Mutating an antibody Fv against a Bdellovibrionota thioesterase domain-containing protein

The target is a thioesterase domain-containing protein from Bdellovibrionota, possibly just one domain of it: MSVAQPVNPFLAQMGIKLLKWEEGYAEFEMPIQTWHMNRQGALQGGVVSTLVDAACGYAGFYAPPGQPEVHGVTITLNVNFVSSTNSGVLKAVAKKIGGGRKIFFSEAQVFTETGVLIASGQGSFKYRTK

The starting Fv, numbered sequentially along each chain: VH: QVQLLESGGKLVKPGGSLRLSCAASGFTSSNYGQIWIRQAPGKGLEWISYIGSDGSTTIYADSLMGRFTISRDNAKNSLYLQMNSLRTEDTAVYYCARSQRIYNPGSPSVDPFVHWGQGTLVTVSS VL: DIVMTQSPLSLPVTPGEPASISCRSSQSSSSIFGKDSLEWYLQKPGQSPQLLIYLASKRLSGVPDRFSGSGSGTDFTLKISRVEAEDAGVYYCMQVVNDQFTFGGGTKVEIK

Predicted structure:
Amino acid sequence: MSVAQPVNPFLAQMGIKLLKWEEGYAEFEMPIQTWHMNRQGALQGGVVSTLVDAACGYAGFYAPPGQPEVHGVTITLNVNFVSSTNSGVLKAVAKKIGGGRKIFFSEAQVFTETGVLIASGQGSFKYRTK
Amino acid sequence: QVQLLESGGKLVKPGGSLRLSCAASGFTSSNYGQIWIRQAPGKGLEWISYIGSDGSTTIYADSLMGRFTISRDNAKNSLYLQMNSLRTEDTAVYYCARSQRIYNPGSPSVDPFVHWGQGTLVTVSS
Amino acid sequence: DIVMTQSPLSLPVTPGEPASISCRSSQSSSSIFGKDSLEWYLQKPGQSPQLLIYLASKRLSGVPDRFSGSGSGTDFTLKISRVEAEDAGVYYCMQVVNDQFTFGGGTKVEIK
């Protein structure tokens, strides 16, 4: 059973929590806060995109317990904003869908607590060469 | 062990109001969604309302909007249903239920409603 | 509006025989990460409902393996391979679509 774990300071300030982290798979949760909203009272696209980026990246940057951390950078990120919400807790799920020694690809979806699809996205990521 | 106990069900005249409570015991986490479901005598299950884990999201069955209000107090491990403008067709046993997170290897975790209370009877009659 | 249609409405079964219950949704709910979130509940006489199956086919821990769920999209089935006396009750399917939790009308399983 996975438990919530601390993330980097930016994600932590956003309220983003890592719930599950396995080889090629990551699951995040983010309680929605008032400052996450755009001018129309809906989730700001950048907030949702941050969640997609984190989930996609973690899915490929997995380091087994007791092994050195795996780091890298985002090369591309595409996000489709399918629906919106202004309250509750979001769940992001991502899986690594391919790659090699230097670059990997991931896809993710973001849902409400009741399973309504908020966003879908894909990204490519580069492992740090050092 | 998680347990849920509904209370507040009683005989009420049409047009009246009633507040139901659902007390949770055992380990408590604000990560669990909760629902109210009712069952009229001899009839099937009818969902009434959902409230999200932190109380910020509330959703109601389309047929019941405007008369019922769900709320929760996580500090007291309690869920509430405020029912107004009661009608005879609101006569039912009212259940509360709470989700339990289940992890599935290689797939998304899910939060089905595993824990149910025993129900409390609301009778709306002249 | 989402409609969950169960059949049959009543199912008398001899102990030891198989039983099959159908649930059809008026709308499909699917995700690239998993199966539809269809659930099966049993309400035994005089009791509150209990969850049997989630994610269309996953048995909750403690549910006997004679219960199995299958299906996807709009058509789902619950099977009981060998009905026992304790399986009597009303079976409900349930799905969440468009923020509405919709139960089927129920299938009453009676032991003959």

All structures and binding effects described here are computed, not measured.

The first mutant, VL S37F in CDR-L1, is predicted to improve binding. The serine has no steady contact with the target, whereas the phenylalanine packs against target G115. Glycine leaves its backbone exposed, and a flat ring can plausibly cover that surface where a serine cannot reach. Nearby, VL I32 picks up target V93, and VL F33 gains a backbone hydrogen bond to target Q109. This mutant becomes the template, the best design so far, on which new mutants are built and against which they are judged.

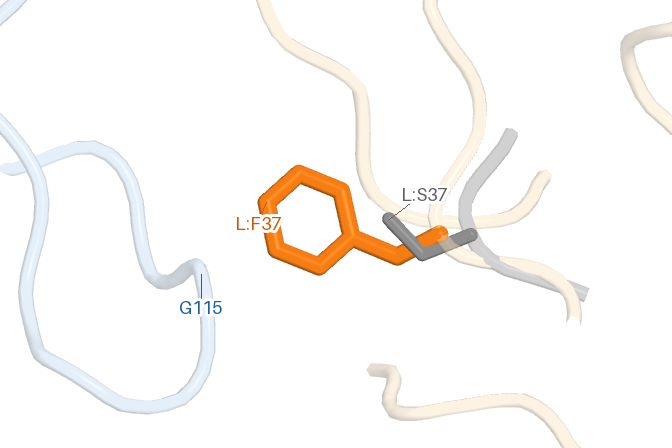
VL S37F beside target G115, with the old side chain in gray, the new one in orange and the target in blue. Each close-up shows one of several predicted models, with close polar atoms joined by dashes; a bond that most other predictions lack is treated as absent in the text.

With VH Y50N in CDR-H2, predicted affinity is far lower. The tyrosine packs against target T114, and without it the calculation cannot place the Fv with confidence. Asparagine is much shorter and has no ring, so lost packing is a reasonable guess at the cause. The template keeps its tyrosine.

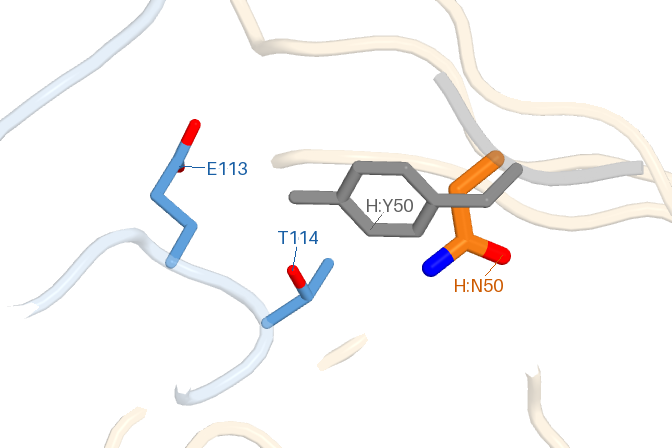
VH Y50N overlaid on the template's pose, with target E113 and T114.

Combining VH G52A, VH S53T and VL F33Y is predicted to weaken binding sharply. Alanine at VH 52 only grazes target E113, as glycine does, while threonine at VH 53 loses the serine's hydrogen bonds to that glutamate. VL F33 lies across target V93, A94, K95, E107, A108 and Q109, a patch of strand surface. Tyrosine there hydrogen-bonds to the backbone of V93 and E107 but packs only on V93 and K95. VH G106 also loses its bond to target E22, and VL F37 leaves target G115. The blame cannot be assigned to any one mutation, and none is kept.

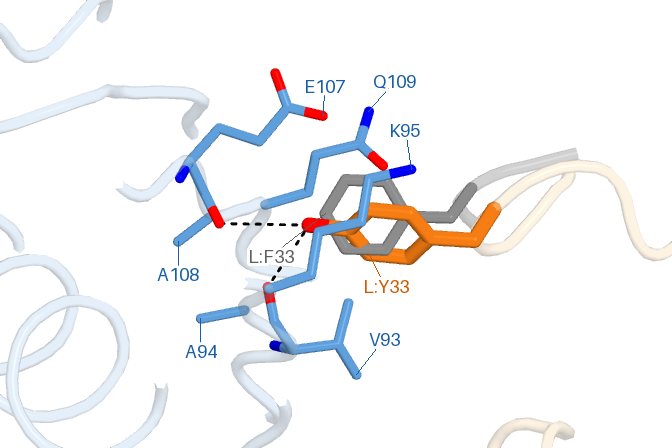
VL F33Y with target V93, A94, K95, E107, A108 and Q109.

VH S53P is strongly disfavored by the calculation. The serine hydrogen-bonds to target E113 through both backbone and side chain, while the proline mutant has no reliable pose. Proline lacks a hydroxyl and a backbone NH, and it restricts the backbone's shape, so it may distort CDR-H2 as well as remove those bonds. Serine stays.

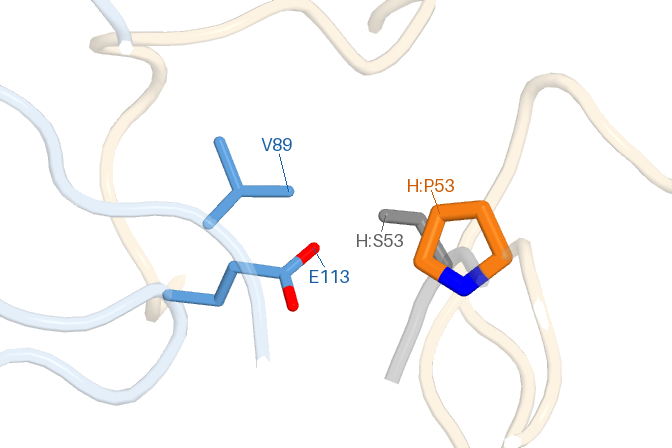
VH S53P overlaid on the template's pose, with target V89 and E113.

The triple mutant VH S29I, S99R and Y103F is predicted to strengthen binding. Position 29, in CDR-H1, makes no lasting contact as either residue. In CDR-H3, arginine at 99 reaches the backbone of target E113 with a hydrogen bond, where the short serine has no stable partner. Y103 only brushes target L19, but phenylalanine packs against M1, S2 and L19, perhaps because a ring without a hydroxyl sits more easily beside nonpolar side chains.

Elsewhere, VH Y50 gains a hydrogen bond to target E113, VH S109 bonds to target K91, and VH I59 packs on target T114, while VL F33 loses its hold on target A108 and Q109. The credit belongs to the three mutations as a group, and all enter the template.

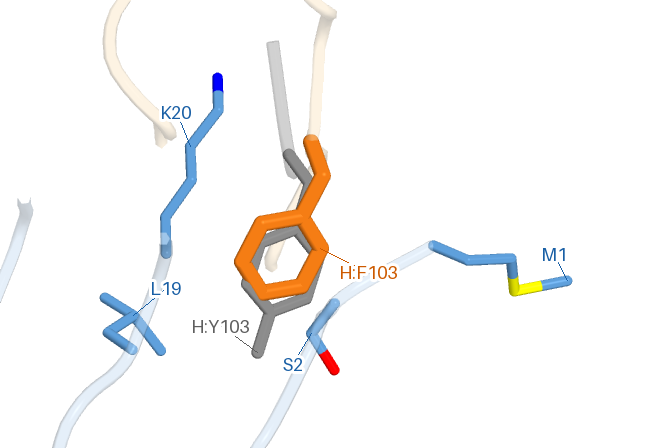
VH Y103F with target M1, S2, L19 and K20.

VH D54S leaves predicted affinity about the same. The aspartate, in CDR-H2, packs against target G88 and V89, and the smaller serine hardly reaches G88. VH S53 loses its hydrogen bonds to target E113, while VH Y50 gains packing on that residue. Those serine bonds therefore look dispensable here, which suggests that the earlier proline did more than remove them. The template is unchanged.

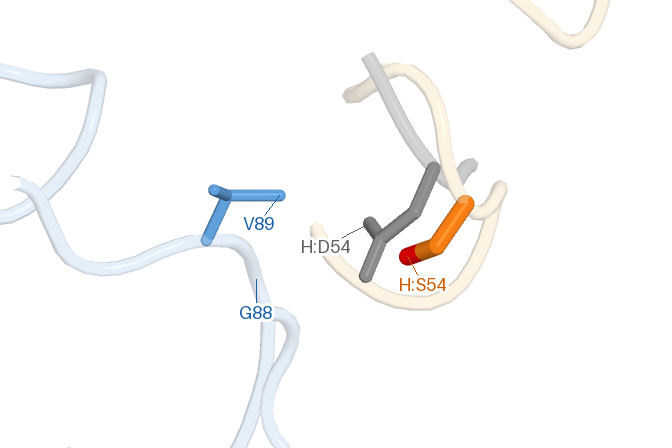
VH D54S with target G88 and V89.

For VH D54N, the calculation again shows little difference. Asparagine keeps the aspartate's shape without its charge, and it still packs on target G88, though no longer on V89. Neither the charge nor the V89 contact seems to matter much, and the template retains D54.

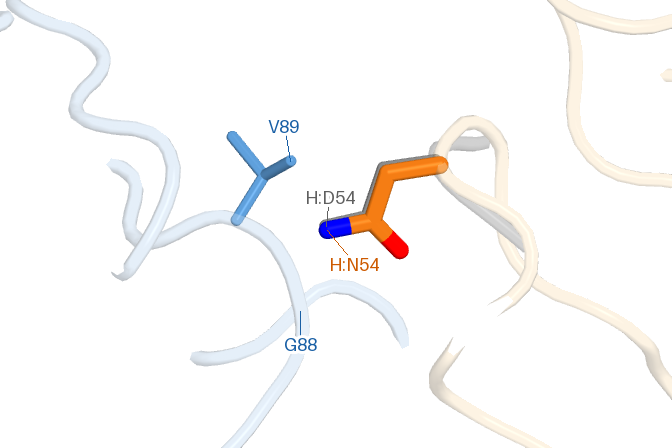
VH D54N with target G88 and V89.

VH G106V in CDR-H3 is predicted to impair binding severely. The backbone hydrogen bond to target E22 survives, and changes elsewhere are mixed. VH S109 loses a bond to target K91, VH F103 trades target S2 for K20, and VL F33 trades target Y25 for A108 and Q109. These shifts do not explain so large a drop. One possibility is that the loop needs a backbone conformation that is easy for glycine and strained for a branched valine. Glycine is kept.

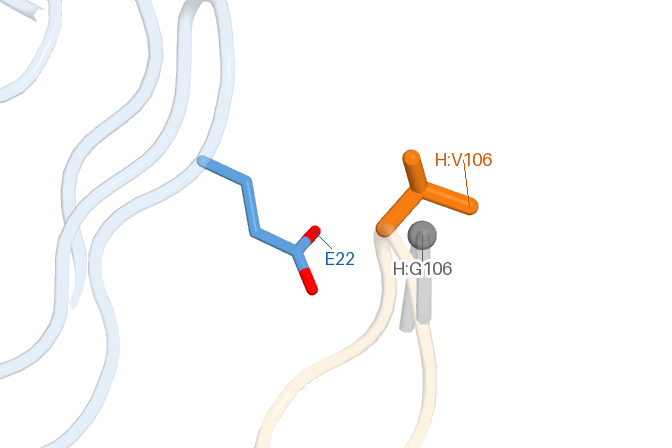
VH G106V with target E22.

Predicted affinity is lower with VL N98Y in CDR-L3. Both residues make the same backbone-to-backbone hydrogen bond with target G115, so the larger ring adds no contact of its own. VH D111 even gains a salt bridge to target K91, and VL S30 gains packing on target F111. The contacts leave the loss unexplained, and the mutation is dropped.

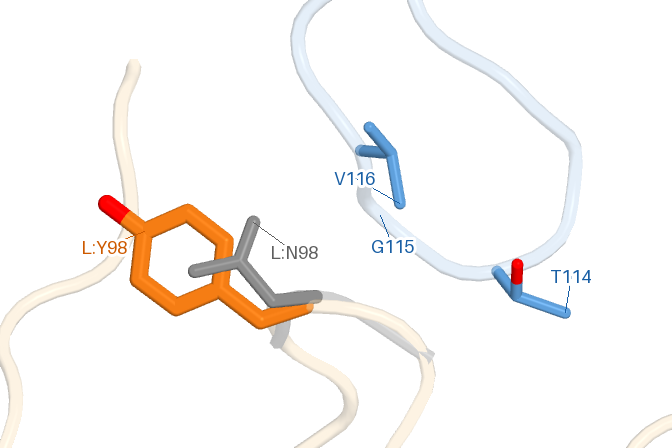
VL N98Y with target T114, G115 and V116.

VL S30L in CDR-L1 is favored by the calculation. The serine just skims target G115, whereas leucine packs on both G115 and F111. A longer nonpolar side chain against an exposed phenylalanine probably buries hydrophobic surface that serine leaves open. In addition, VH D111 forms its salt bridge with target K91, VL F33 regains target A108, and VH F103 exchanges target S2 for K20. The leucine joins the template.

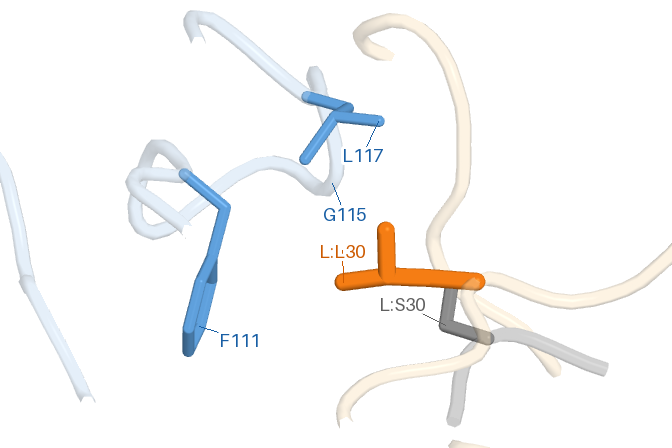
VL S30L with target F111, G115 and L117.

Together, VH G52V, VH F103I and VL F101A are predicted to weaken binding. Valine at VH 52 makes only glancing contact with target G88 and E113, little more than glycine does. Isoleucine at VH 103 keeps target K20 but loses L19, and alanine at VL 101 gives up the phenylalanine's packing on target T114. Among other shifts, VH T57 loses its bond to target G88 and VL L30 leaves target G115, although VL N98 gains a backbone bond to T114. Removing two aromatic rings is a plausible cause, but the effects cannot be separated. The template stands.

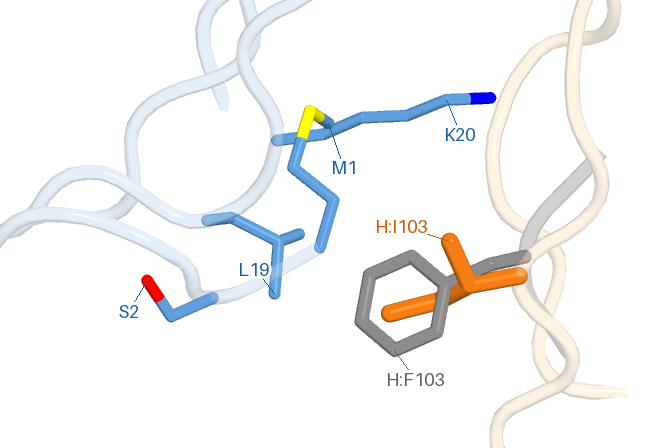
VH F103I with target M1, S2, L19 and K20.

VH T57Q in CDR-H2 has little effect on predicted binding. Threonine hydrogen-bonds to target S87 and the backbone of G88, while glutamine simply rests against S87. VH D54 loses its own bond to G88 too. Exposed hydrogen bonds compete with water, which may be why losing these costs so little. T57 remains.

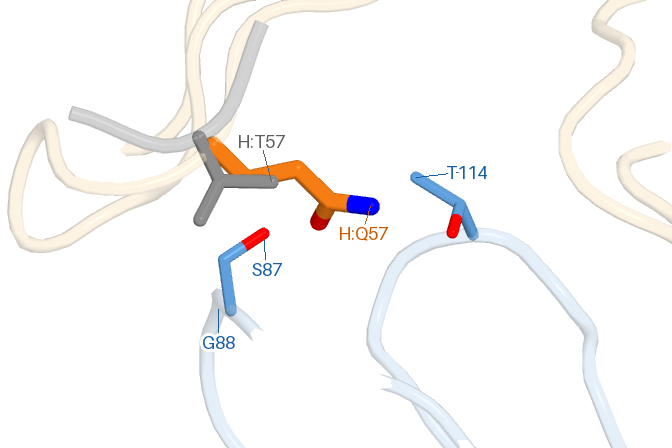
VH T57Q with target S87, G88 and T114.

Predicted affinity is much lower when VH Y50N, VL F33Y and VL N98Y are combined. In the template, VH Y50 hydrogen-bonds to target E113 and packs on E113 and T114. Asparagine scarcely reaches T114, and VH S53 loses its bonds to E113 as well. Tyrosine at VL 33 adds hydrogen bonds to the backbone of target E107 and A108 but stops packing on Y25, A94 and A108. VL Y98 keeps the backbone bond to target G115. Y50N and N98Y are each disfavored alone, so this mutant says little about F33Y itself. Nothing is carried forward.

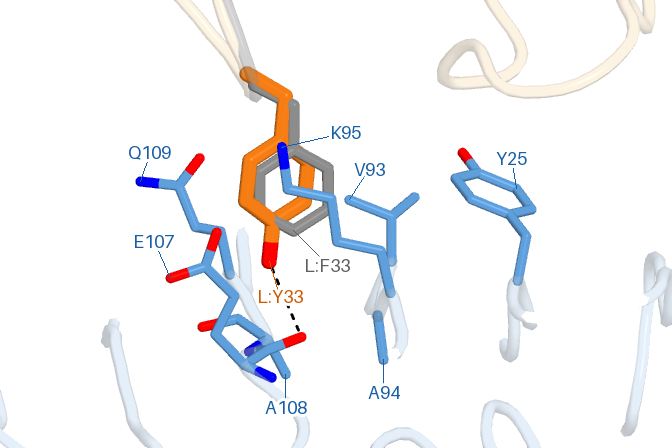
VL F33Y with target Y25, V93, A94, K95, E107, A108 and Q109.

The combination of VH Y50S, VH D54T and VL F33W is also heavily disfavored by the calculation. No trustworthy pose emerges, so the new contacts are unknown. Serine removes the ring that covers target E113 and T114, threonine replaces the aspartate at target G88 and V89, and tryptophan puts a larger ring on the strand patch. Given the result for Y50N and the tolerance seen at VH 54, losing the tyrosine is a likely contributor, and the tryptophan may add crowding. The template is retained.

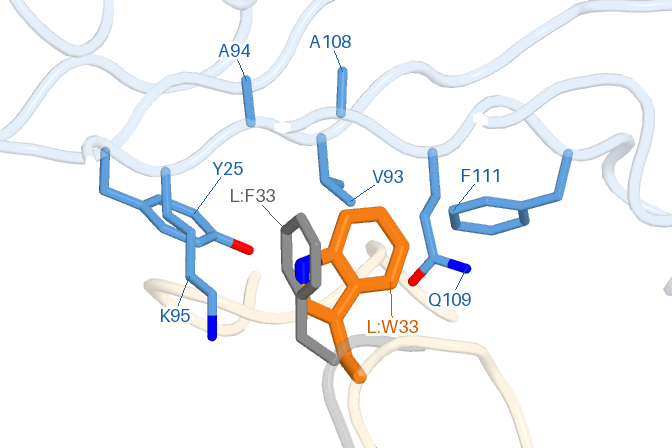
VL F33W overlaid on the template's pose, with target Y25, V93, A94, K95, A108, Q109 and F111.

VH D54E is roughly neutral in the calculation. The aspartate bonds to the backbone of target G88 and packs on G88 and V89, but it also sits near the like charge of target E113. The longer glutamate finds no steady contact. VH S53 and T57 lose their bonds to E113 and G88 respectively, while VH S56 picks up bonds to both. CDR-H2 appears able to redistribute these polar contacts at little cost. The mutation is not adopted.

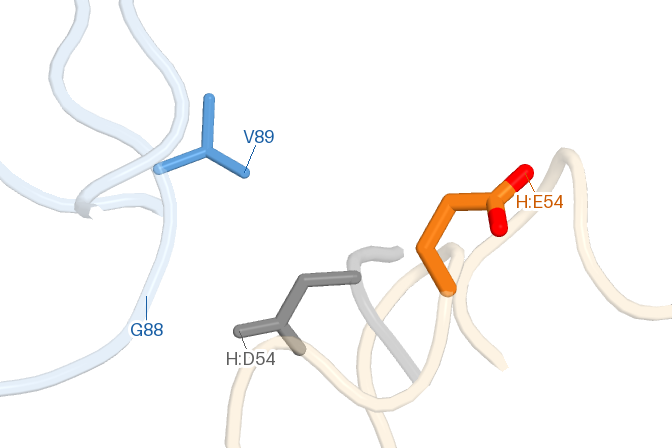
VH D54E with target G88 and V89.

The best design overall carries VH S29I, S99R and Y103F with VL S30L and S37F. Its modelled interface is confident, and its predicted affinity is far higher than that of the starting Fv: VH: QVQLLESGGKLVKPGGSLRLSCAASGFTISNYGQIWIRQAPGKGLEWISYIGSDGSTTIYADSLMGRFTISRDNAKNSLYLQMNSLRTEDTAVYYCARRQRIFNPGSPSVDPFVHWGQGTLVTVSS VL: DIVMTQSPLSLPVTPGEPASISCRSSQSSLSIFGKDFLEWYLQKPGQSPQLLIYLASKRLSGVPDRFSGSGSGTDFTLKISRVEAEDAGVYYCMQVVNDQFTFGGGTKVEIK

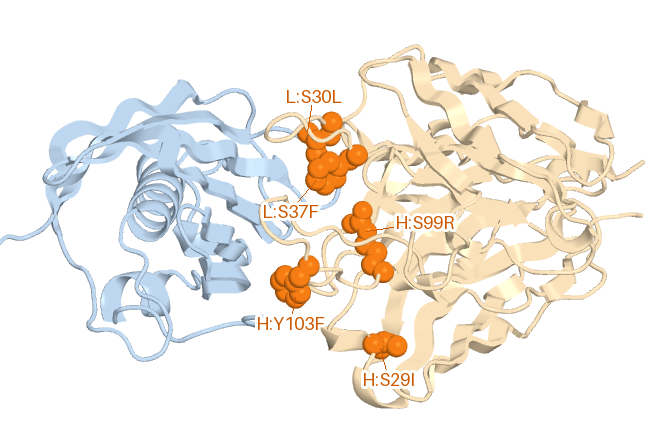
The final complex, with the target in pale blue, the Fv in pale orange and the side chains that differ from the start as orange spheres.

On this target, the predictions favor large nonpolar side chains around F111 and G115. VL L30 and F37, both on F111 in the final model, are each favored as single replacements for serine. The neighboring target residues E113 and T114 appear to need the aromatic ring of VH Y50, with VH I59 and VL F101 also packing on T114 and VH R99 reaching the E113 backbone. VL F33 covers the strand patch around target V93 and Q109. Neither tyrosine nor tryptophan appears there in a favored mutant, though neither is tested alone.

CDR-H3 supplies much of the polar framework: backbone hydrogen bonds to target K20, E22, Y25, E27 and K91, and salt bridges from VH R101 to target E29 and from VH D111 to target K91. VH F103, adopted as part of a group, packs on target L19 and K20.

The calculations argue against small polar residues at VH 50, proline at VH 53, valine in place of VH G106, and tyrosine at VL 98. The polar swaps tried at VH 54 and 57, beside target S87 and G88, make little difference. The clearest predicted gains come from covering more of the target's nonpolar surface while leaving the glycine in CDR-H3 and the existing aromatic contacts in place.